# Side-chain replacements in a minibinder against a YciI family protein

The target was a YciI family protein from Alphaproteobacteria.

Target sequence: MRRIPSSLFLLAACLFASSASAASEPAEVAPEATAATASELFVVIYRPGPAWQTGRPMNEQGLLPHGRYMRGLLDAGSLFAGGGFVGSDGGMAVLRAADLEAARAMVSVDPAVTSGIFVAEVEHWRPRFQSPEPLPRRASGS

Starting binder sequence: SELEELKKEFKREAKRRFESVLRLYRSGKMSADRLKEVRAAVEVLFALVGQATDLAAVRFFRASAEDYLDAIERKYGLN

Here is the predicted structure of the unmutated complex.
Amino acid sequence: MRRIPSSLFLLAACLFASSASAASEPAEVAPEATAATASELFVVIYRPGPAWQTGRPMNEQGLLPHGRYMRGLLDAGSLFAGGGFVGSDGGMAVLRAADLEAARAMVSVDPAVTSGIFVAEVEHWRPRFQSPEPLPRRASGS
Amino acid sequence: SELEELKKEFKREAKRRFESVLRLYRSGKMSADRLKEVRAAVEVLFALVGQATDLAAVRFFRASAEDYLDAIERKYGLN
């Protein structure tokens, strides 16, 4: 499927990168397994969606499949960090993907999104400041 | 192996489901941009299944694919 080299897309992208990629592929191309390199980062913000039950806390919304999906992304190397907000409903994830289209596709198959419990926004993110220390972890109960 | 057979079965099923989505597109119920989004979503699930190391993970992603495609068909396939 991806027999056309990235340089062809890059040539189009040199002129109109974000707009050309959506319009250039044949509409009826079948899905294929790919070996595309995921090198970019994307911030995803999850917020209550149409199926959110107002007045119930996040742990009562039926988000266990969402948690399993996040672990699946983590195991695949596609999730750099993620977690729920403290004091507000929703959460954040940092995804690794080849481009914005791929990152949005990862979000679109998230059970929280397919169920409507969350809606999500995706932003292409370029890290500029980064601590050398690992993220703090919540200690287990002992 | 059972794991590799389950992965192959998933890919065949997802491709068959994608043919139903193509019929929505051909009948004018779905735009080309939306068809491309559905293809990208299925490709994400192909990659996740391909990297999965146990049957439970493959079964979970298979269920995720079914839920996604069901939602797509409900949204665009109204008769």

All structures and effects on binding described here were predicted by computer, not measured in a laboratory.

## Round 1: Lys15→Arg and Asp67→Met

Together, Lys15→Arg in the binder's first helix and Asp67→Met in its third scored above the starting design. Asp67 had only grazed the target's Thr114, whereas methionine lay against target Pro111, Thr114 and Ser115. Arg15, like the lysine before it, only brushed target Pro31. A flexible, nonpolar side chain plausibly suited the uncharged patch better than a short acid, although neither replacement was tested alone. This variant became the parent sequence.

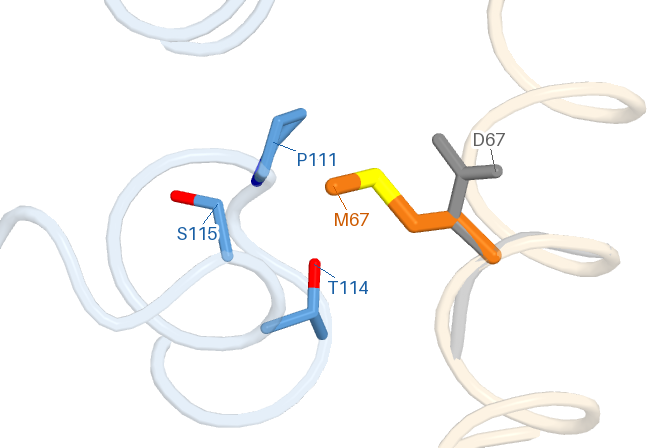
Asp67→Met beside target Pro111, Thr114 and Ser115, with the old side chain gray, the new one orange and target residues blue. The close-ups each come from a single predicted structure, whose polar contacts are dashed; only those that persist from model to model count as bonds in the text.

## Round 2: Tyr25→Asn and Met67→Ala

With Tyr25→Asn in the first helix and Met67→Ala, the binder scored far below the parent sequence. Tyr25 had rested against Ala27 and Glu28 in a target loop, but asparagine made no lasting contact. Ala67 kept only a faint touch on target Thr114. The binder shifted, and its Phe18, Leu22 and Arg26 also lost their contacts with the loop. Either shortened side chain could have been responsible.

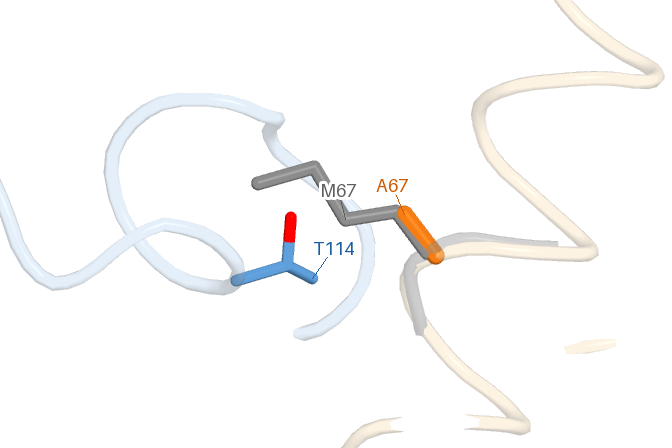
Met67→Ala near target Thr114, with the old binder laid onto the new pose.

## Round 3: Phe18→Tyr and Arg39→Lys

Phe18→Tyr in the first helix and Arg39→Lys in the second scored about level with the parent sequence, which was retained. Tyrosine preserved the ring contact with target Pro31 and added a hydrogen bond to the backbone of target Ala27. Arg39 had hydrogen-bonded to the target backbone at Ala27 and Val29; lysine did so at Pro26 and Val29. Each replacement apparently preserved the chemistry this loop needed.

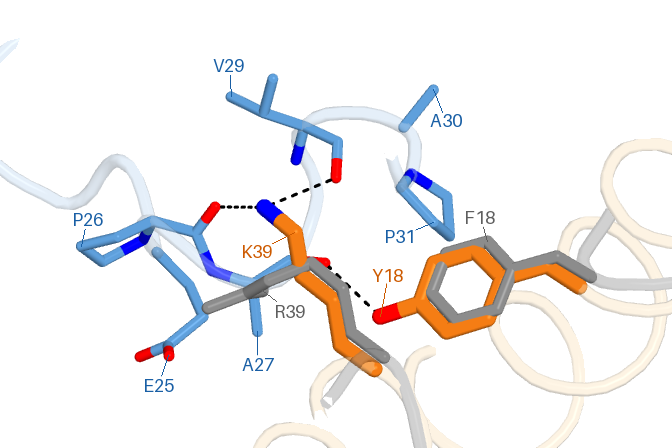
Arg39→Lys and Phe18→Tyr beside target Glu25, Pro26, Ala27, Val29, Ala30 and Pro31.

## Round 4: Arg39→Met and Glu43→Asp

The second-helix pair Arg39→Met and Glu43→Asp fell far below the parent sequence. Arg39 and Glu43 had both flanked target Pro31 and hydrogen-bonded to the loop's backbone, Glu43 at target Glu32. Neither new residue held a stable contact. Methionine's side chain cannot donate such bonds, and aspartate may have been too short, though their effects were not separated. The binder moved, losing first-helix contacts with the loop while its Phe46 met target Leu8.

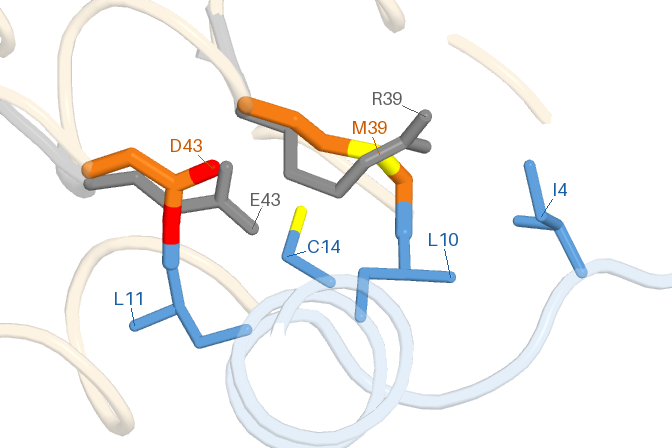
Arg39→Met and Glu43→Asp with target Ile4, Leu10, Leu11 and Cys14, the old binder laid onto the new pose.

## Round 5: Leu78→Gly

Leu78→Gly, in the binder's C-terminal tail, left the score essentially unchanged. Neither residue engaged the target consistently, so removing the side chain probably cost the interface nothing. The parent sequence kept leucine.

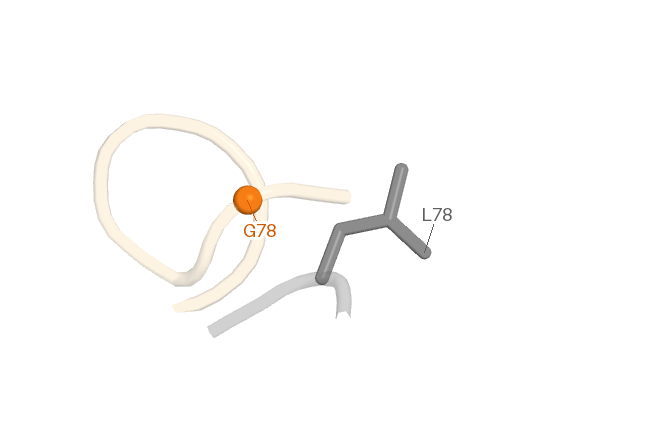
Leu78→Gly, with no target residue close enough to be drawn.

## Round 6: Leu35→Ile

The second-helix replacement Leu35→Ile scored on a par with the parent sequence and was not adopted. Both isomers leaned on target Ala27, suggesting that this contact tolerated either shape. Nearby, binder Phe18 gained a contact with target Ala30, and binder Arg39 lost its hydrogen bond to target Ala27.

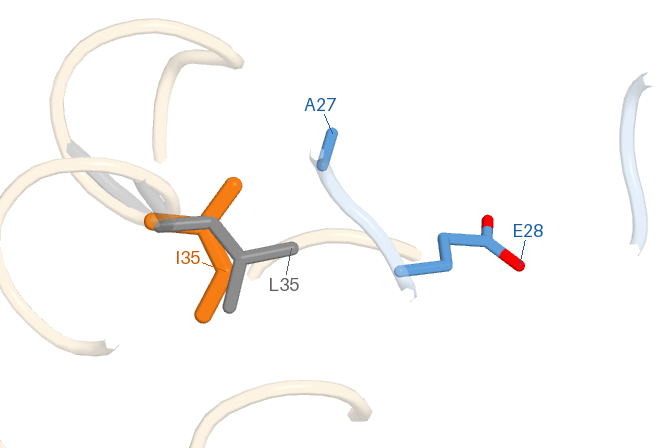
Leu35→Ile beside target Ala27 and Glu28.

## Round 7: Leu48→Ile

Leu48→Ile, farther along the second helix, scored far below the parent sequence. Both residues sat against Tyr69 and Leu73 on a target helix, and elsewhere binder Met67 lost contact with target Pro111. These contacts hardly explained so large a drop. Isoleucine branches closer to the backbone, which may have fitted this hydrophobic site poorly.

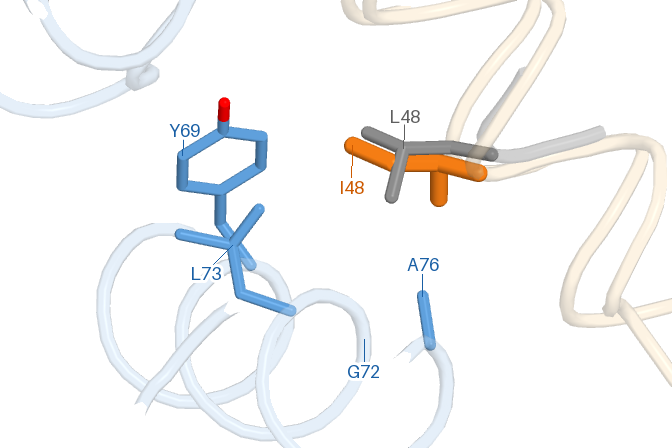
Leu48→Ile beside target Tyr69, Gly72, Leu73 and Ala76.

## Round 8: Tyr68→Leu

Tyr68→Leu in the third helix put the binder far below the parent sequence. The tyrosine had covered target Ser108, Val109 and Thr114; with leucine, the binder could not be placed reliably. This partly polar surface may have needed the reach of a broad ring, its hydroxyl, or both.

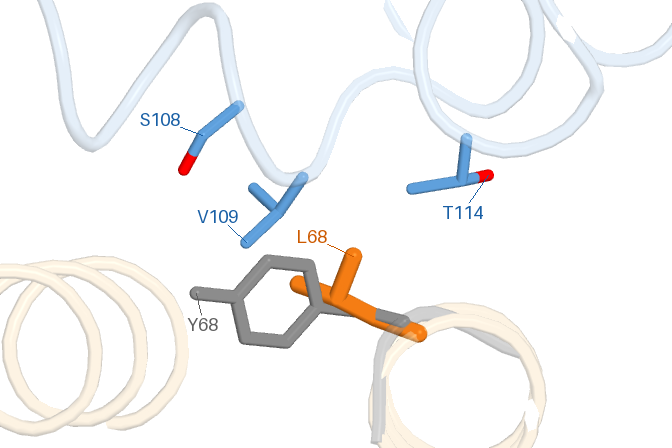
Tyr68→Leu near target Ser108, Val109 and Thr114, with the variant laid onto the earlier design's pose.

## Round 9: Ala41→Tyr

The variant carrying Ala41→Tyr in the second helix scored far below the parent sequence. Alanine had made only glancing contact with Ala105, Ser108 and Val109 on a target helix, and tyrosine left the binding arrangement uncertain. The light contact may have marked a close approach between helices, with no room for a ring.

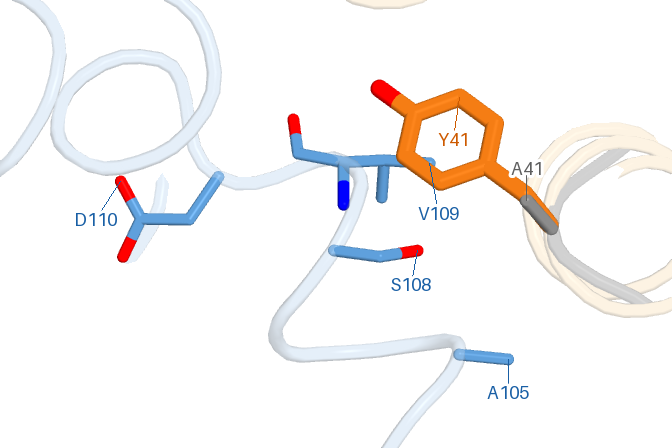
Ala41→Tyr near target Ala105, Ser108, Val109 and Asp110, with the variant laid onto the earlier design's pose.

## Round 10: Phe18→Tyr and Ala41→Leu

Combining Phe18→Tyr with Ala41→Leu gave a score far below that of the parent sequence. No dependable complex emerged to show how either residue met the target. Tyr18 had been tolerated beside target Pro31 in round 3, albeit with Lys39, so crowding by Leu41 was the likelier, though unproven, cause.

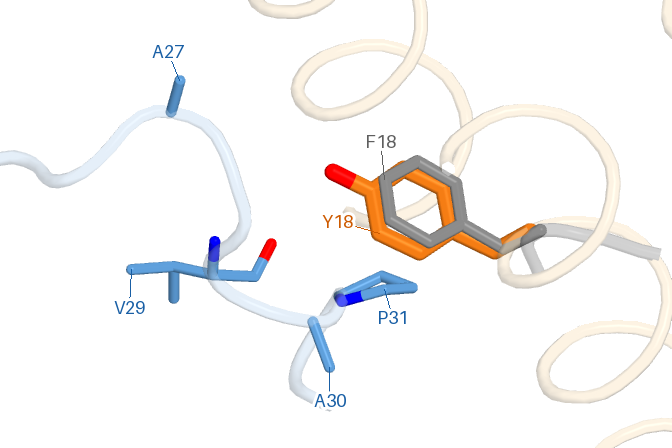
Phe18→Tyr near target Ala27, Val29, Ala30 and Pro31, with the variant laid onto the earlier design's pose.

## Round 11: Ala41→Gln

On its own, Ala41→Gln scored far below the parent sequence. Alanine's close approach to the target helix again gave way to an unreliable placement. Glutamine is polar and flexible, yet it fared like tyrosine, pointing to size as the shared problem.

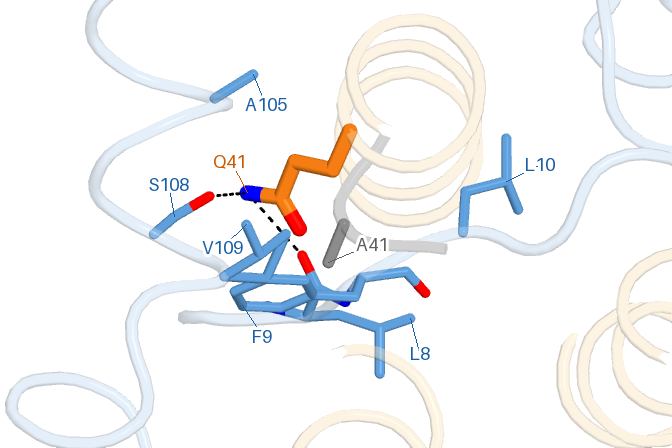
Ala41→Gln with target Leu8, Phe9, Leu10, Ala105, Ser108 and Val109.

## Round 12: Ala63→Glu

Ala63→Glu in the third helix scored above the parent sequence and took its place. Alanine had made no persistent contact, but glutamate reached target Pro65 and formed a salt bridge with target Arg68. That charge pairing plausibly strengthened predicted binding.

The surroundings adjusted too. Binder Thr53 gained hydrogen bonds to target Asp75, although binder Asp54 also drew near that like charge. Binder Leu48 lost contact with target Tyr69, and binder Phe60 with target Pro65 and Tyr69.

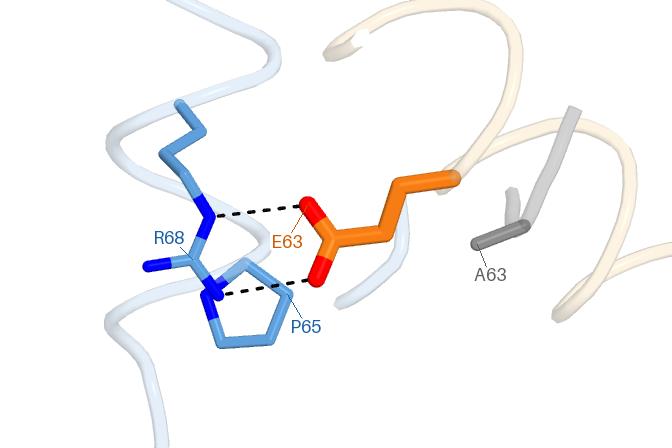
Ala63→Glu beside target Pro65 and Arg68.

## Round 13: Arg74→Lys

Arg74→Lys, late in the third helix, scored below the new parent sequence. Neither residue had a sustained contact with the target. Elsewhere, binder Thr53 lost its hydrogen bonds to target Asp75 and binder Gln51 left target Ala76, while the gains included a salt bridge from binder Lys36 to target Glu101. The contacts offered no clear explanation for the decline.

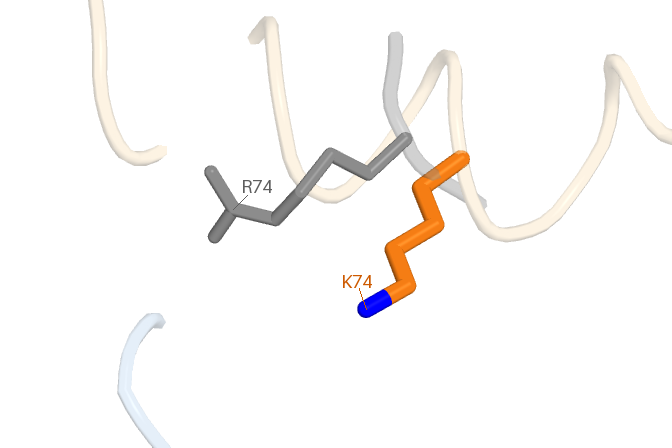
Arg74→Lys, with no target residue near enough to be drawn.

## Round 14: Phe60→Asn

With Phe60→Asn in the third helix, the score stayed close to that of the parent sequence, which remained in place. The ring had lain against target Arg68 and Arg71; asparagine reached only target Arg68. An aromatic group thus seemed dispensable beside these charged residues. Binder Thr53 again lost its bonds to target Asp75, so their loss alone was unlikely to explain round 13.

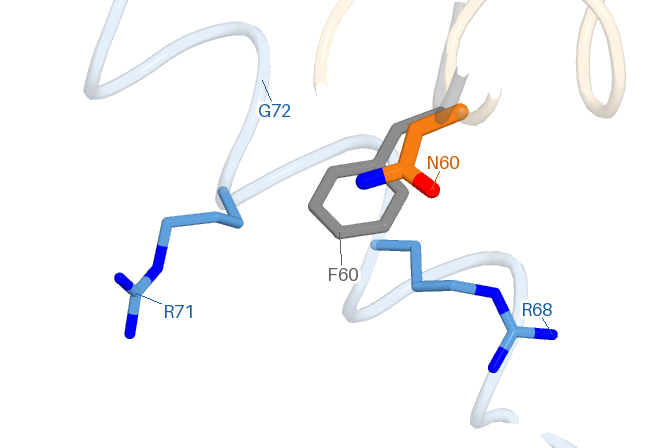
Phe60→Asn beside target Arg68, Arg71 and Gly72.

## Round 15: Gly50→Ala and Gln51→Asn

Gly50→Ala and Gln51→Asn, at the end of the second helix, scored much like the parent sequence and were not carried forward. Position 50 formed no regular contact either way, and the shorter amide at 51 still touched target Ala76. Binder Leu48 regained target Tyr69, while binder Arg39 lost its hydrogen bond to target Val29.

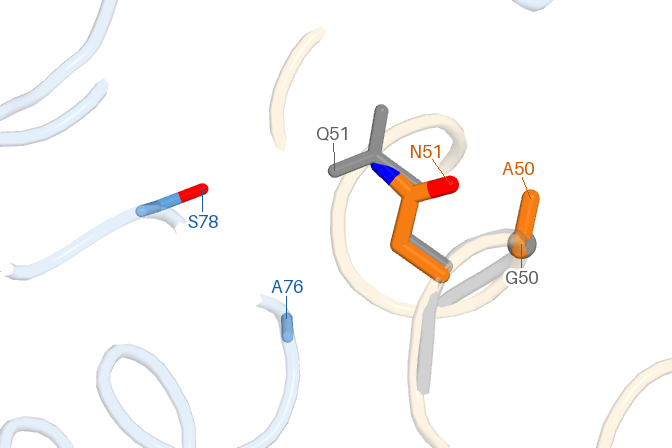
Gln51→Asn and Gly50→Ala near target Ala76 and Ser78.

## Round 16: Ala57→Ile

Ala57→Ile, early in the third helix, roughly matched the parent sequence and was set aside. Isoleucine kept alanine's contact with target Asp75 and added target Gly72. Binder Asp54 moved away from target Asp75, but binder Gln51 and Phe61 both lost target Ala76. The gains and losses may have cancelled.

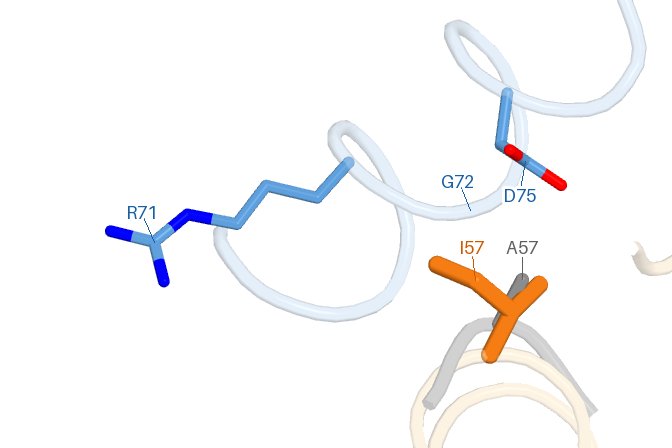
Ala57→Ile beside target Arg71, Gly72 and Asp75.

## Round 17: Ala41→Arg and Glu43→Arg

The double replacement Ala41→Arg and Glu43→Arg scored far below the parent sequence. The complex could not be modelled with confidence. Arg41 brought bulk where larger residues had already fared badly, and Arg43 reversed the charge of the residue that had hydrogen-bonded to the backbone of target Glu32. Their contributions could not be separated.

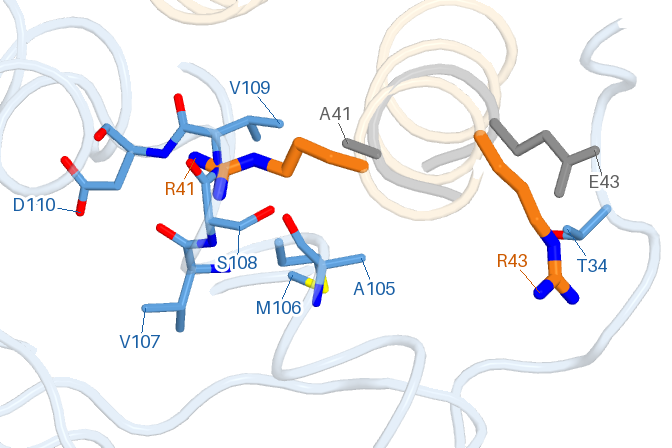
Glu43→Arg and Ala41→Arg with target Thr34, Ala105, Met106, Val107, Ser108, Val109 and Asp110, the variant laid onto the earlier design's pose.

## The resulting binder

The best design came from round 12 and carried Lys15→Arg, Asp67→Met and Ala63→Glu. It scored above the starting design, and its interface was predicted with confidence.

Final binder sequence: SELEELKKEFKREARRRFESVLRLYRSGKMSADRLKEVRAAVEVLFALVGQATDLAAVRFFRESAEMYLDAIERKYGLN

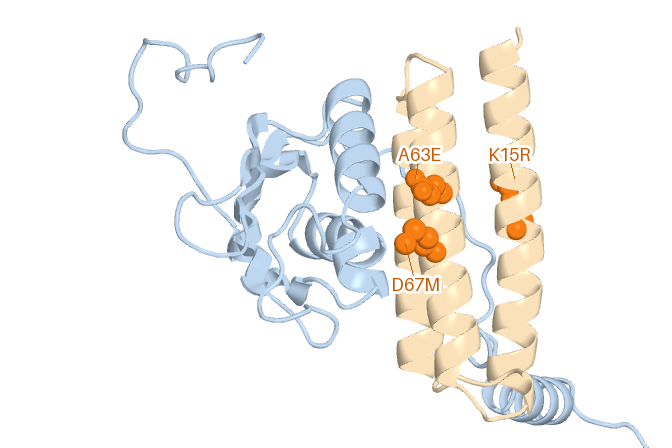
The whole final complex, with the target pale blue, the binder pale orange and side chains that differ from the start as orange spheres.

## What the predictions favored for this target

Along the target loop from Ala27 to Ala33, the predictions favored a binder that combined nonpolar cover with backbone hydrogen bonds. Binder Phe18, Val42 and Phe46 surrounded target Pro31, while binder Tyr25 and Arg26 held target Glu28. A long, positively charged donor at binder position 39 and glutamate at 43 supplied the backbone bonds. Replacing Tyr25 or Glu43 was unfavorable, although both were changed only in pairs.

Against the target helices, the favored binder residues were alanine at 41, leucine at 48 and tyrosine at 68, alongside the untested hydrophobic contacts of Val44, Leu45 and Phe61. The gains came with an acid at binder position 63, facing target Arg68, and with methionine at 67 near target Pro111, introduced together with Arg15.

The clearest changes to avoid were added bulk at binder position 41, isoleucine at 48 and leucine at 68; arginine was also preferred to lysine at 74. Binder positions 35, 50, 51, 57, 60 and 78 tolerated the replacements tried, but extra contact alone did not guarantee better predicted binding.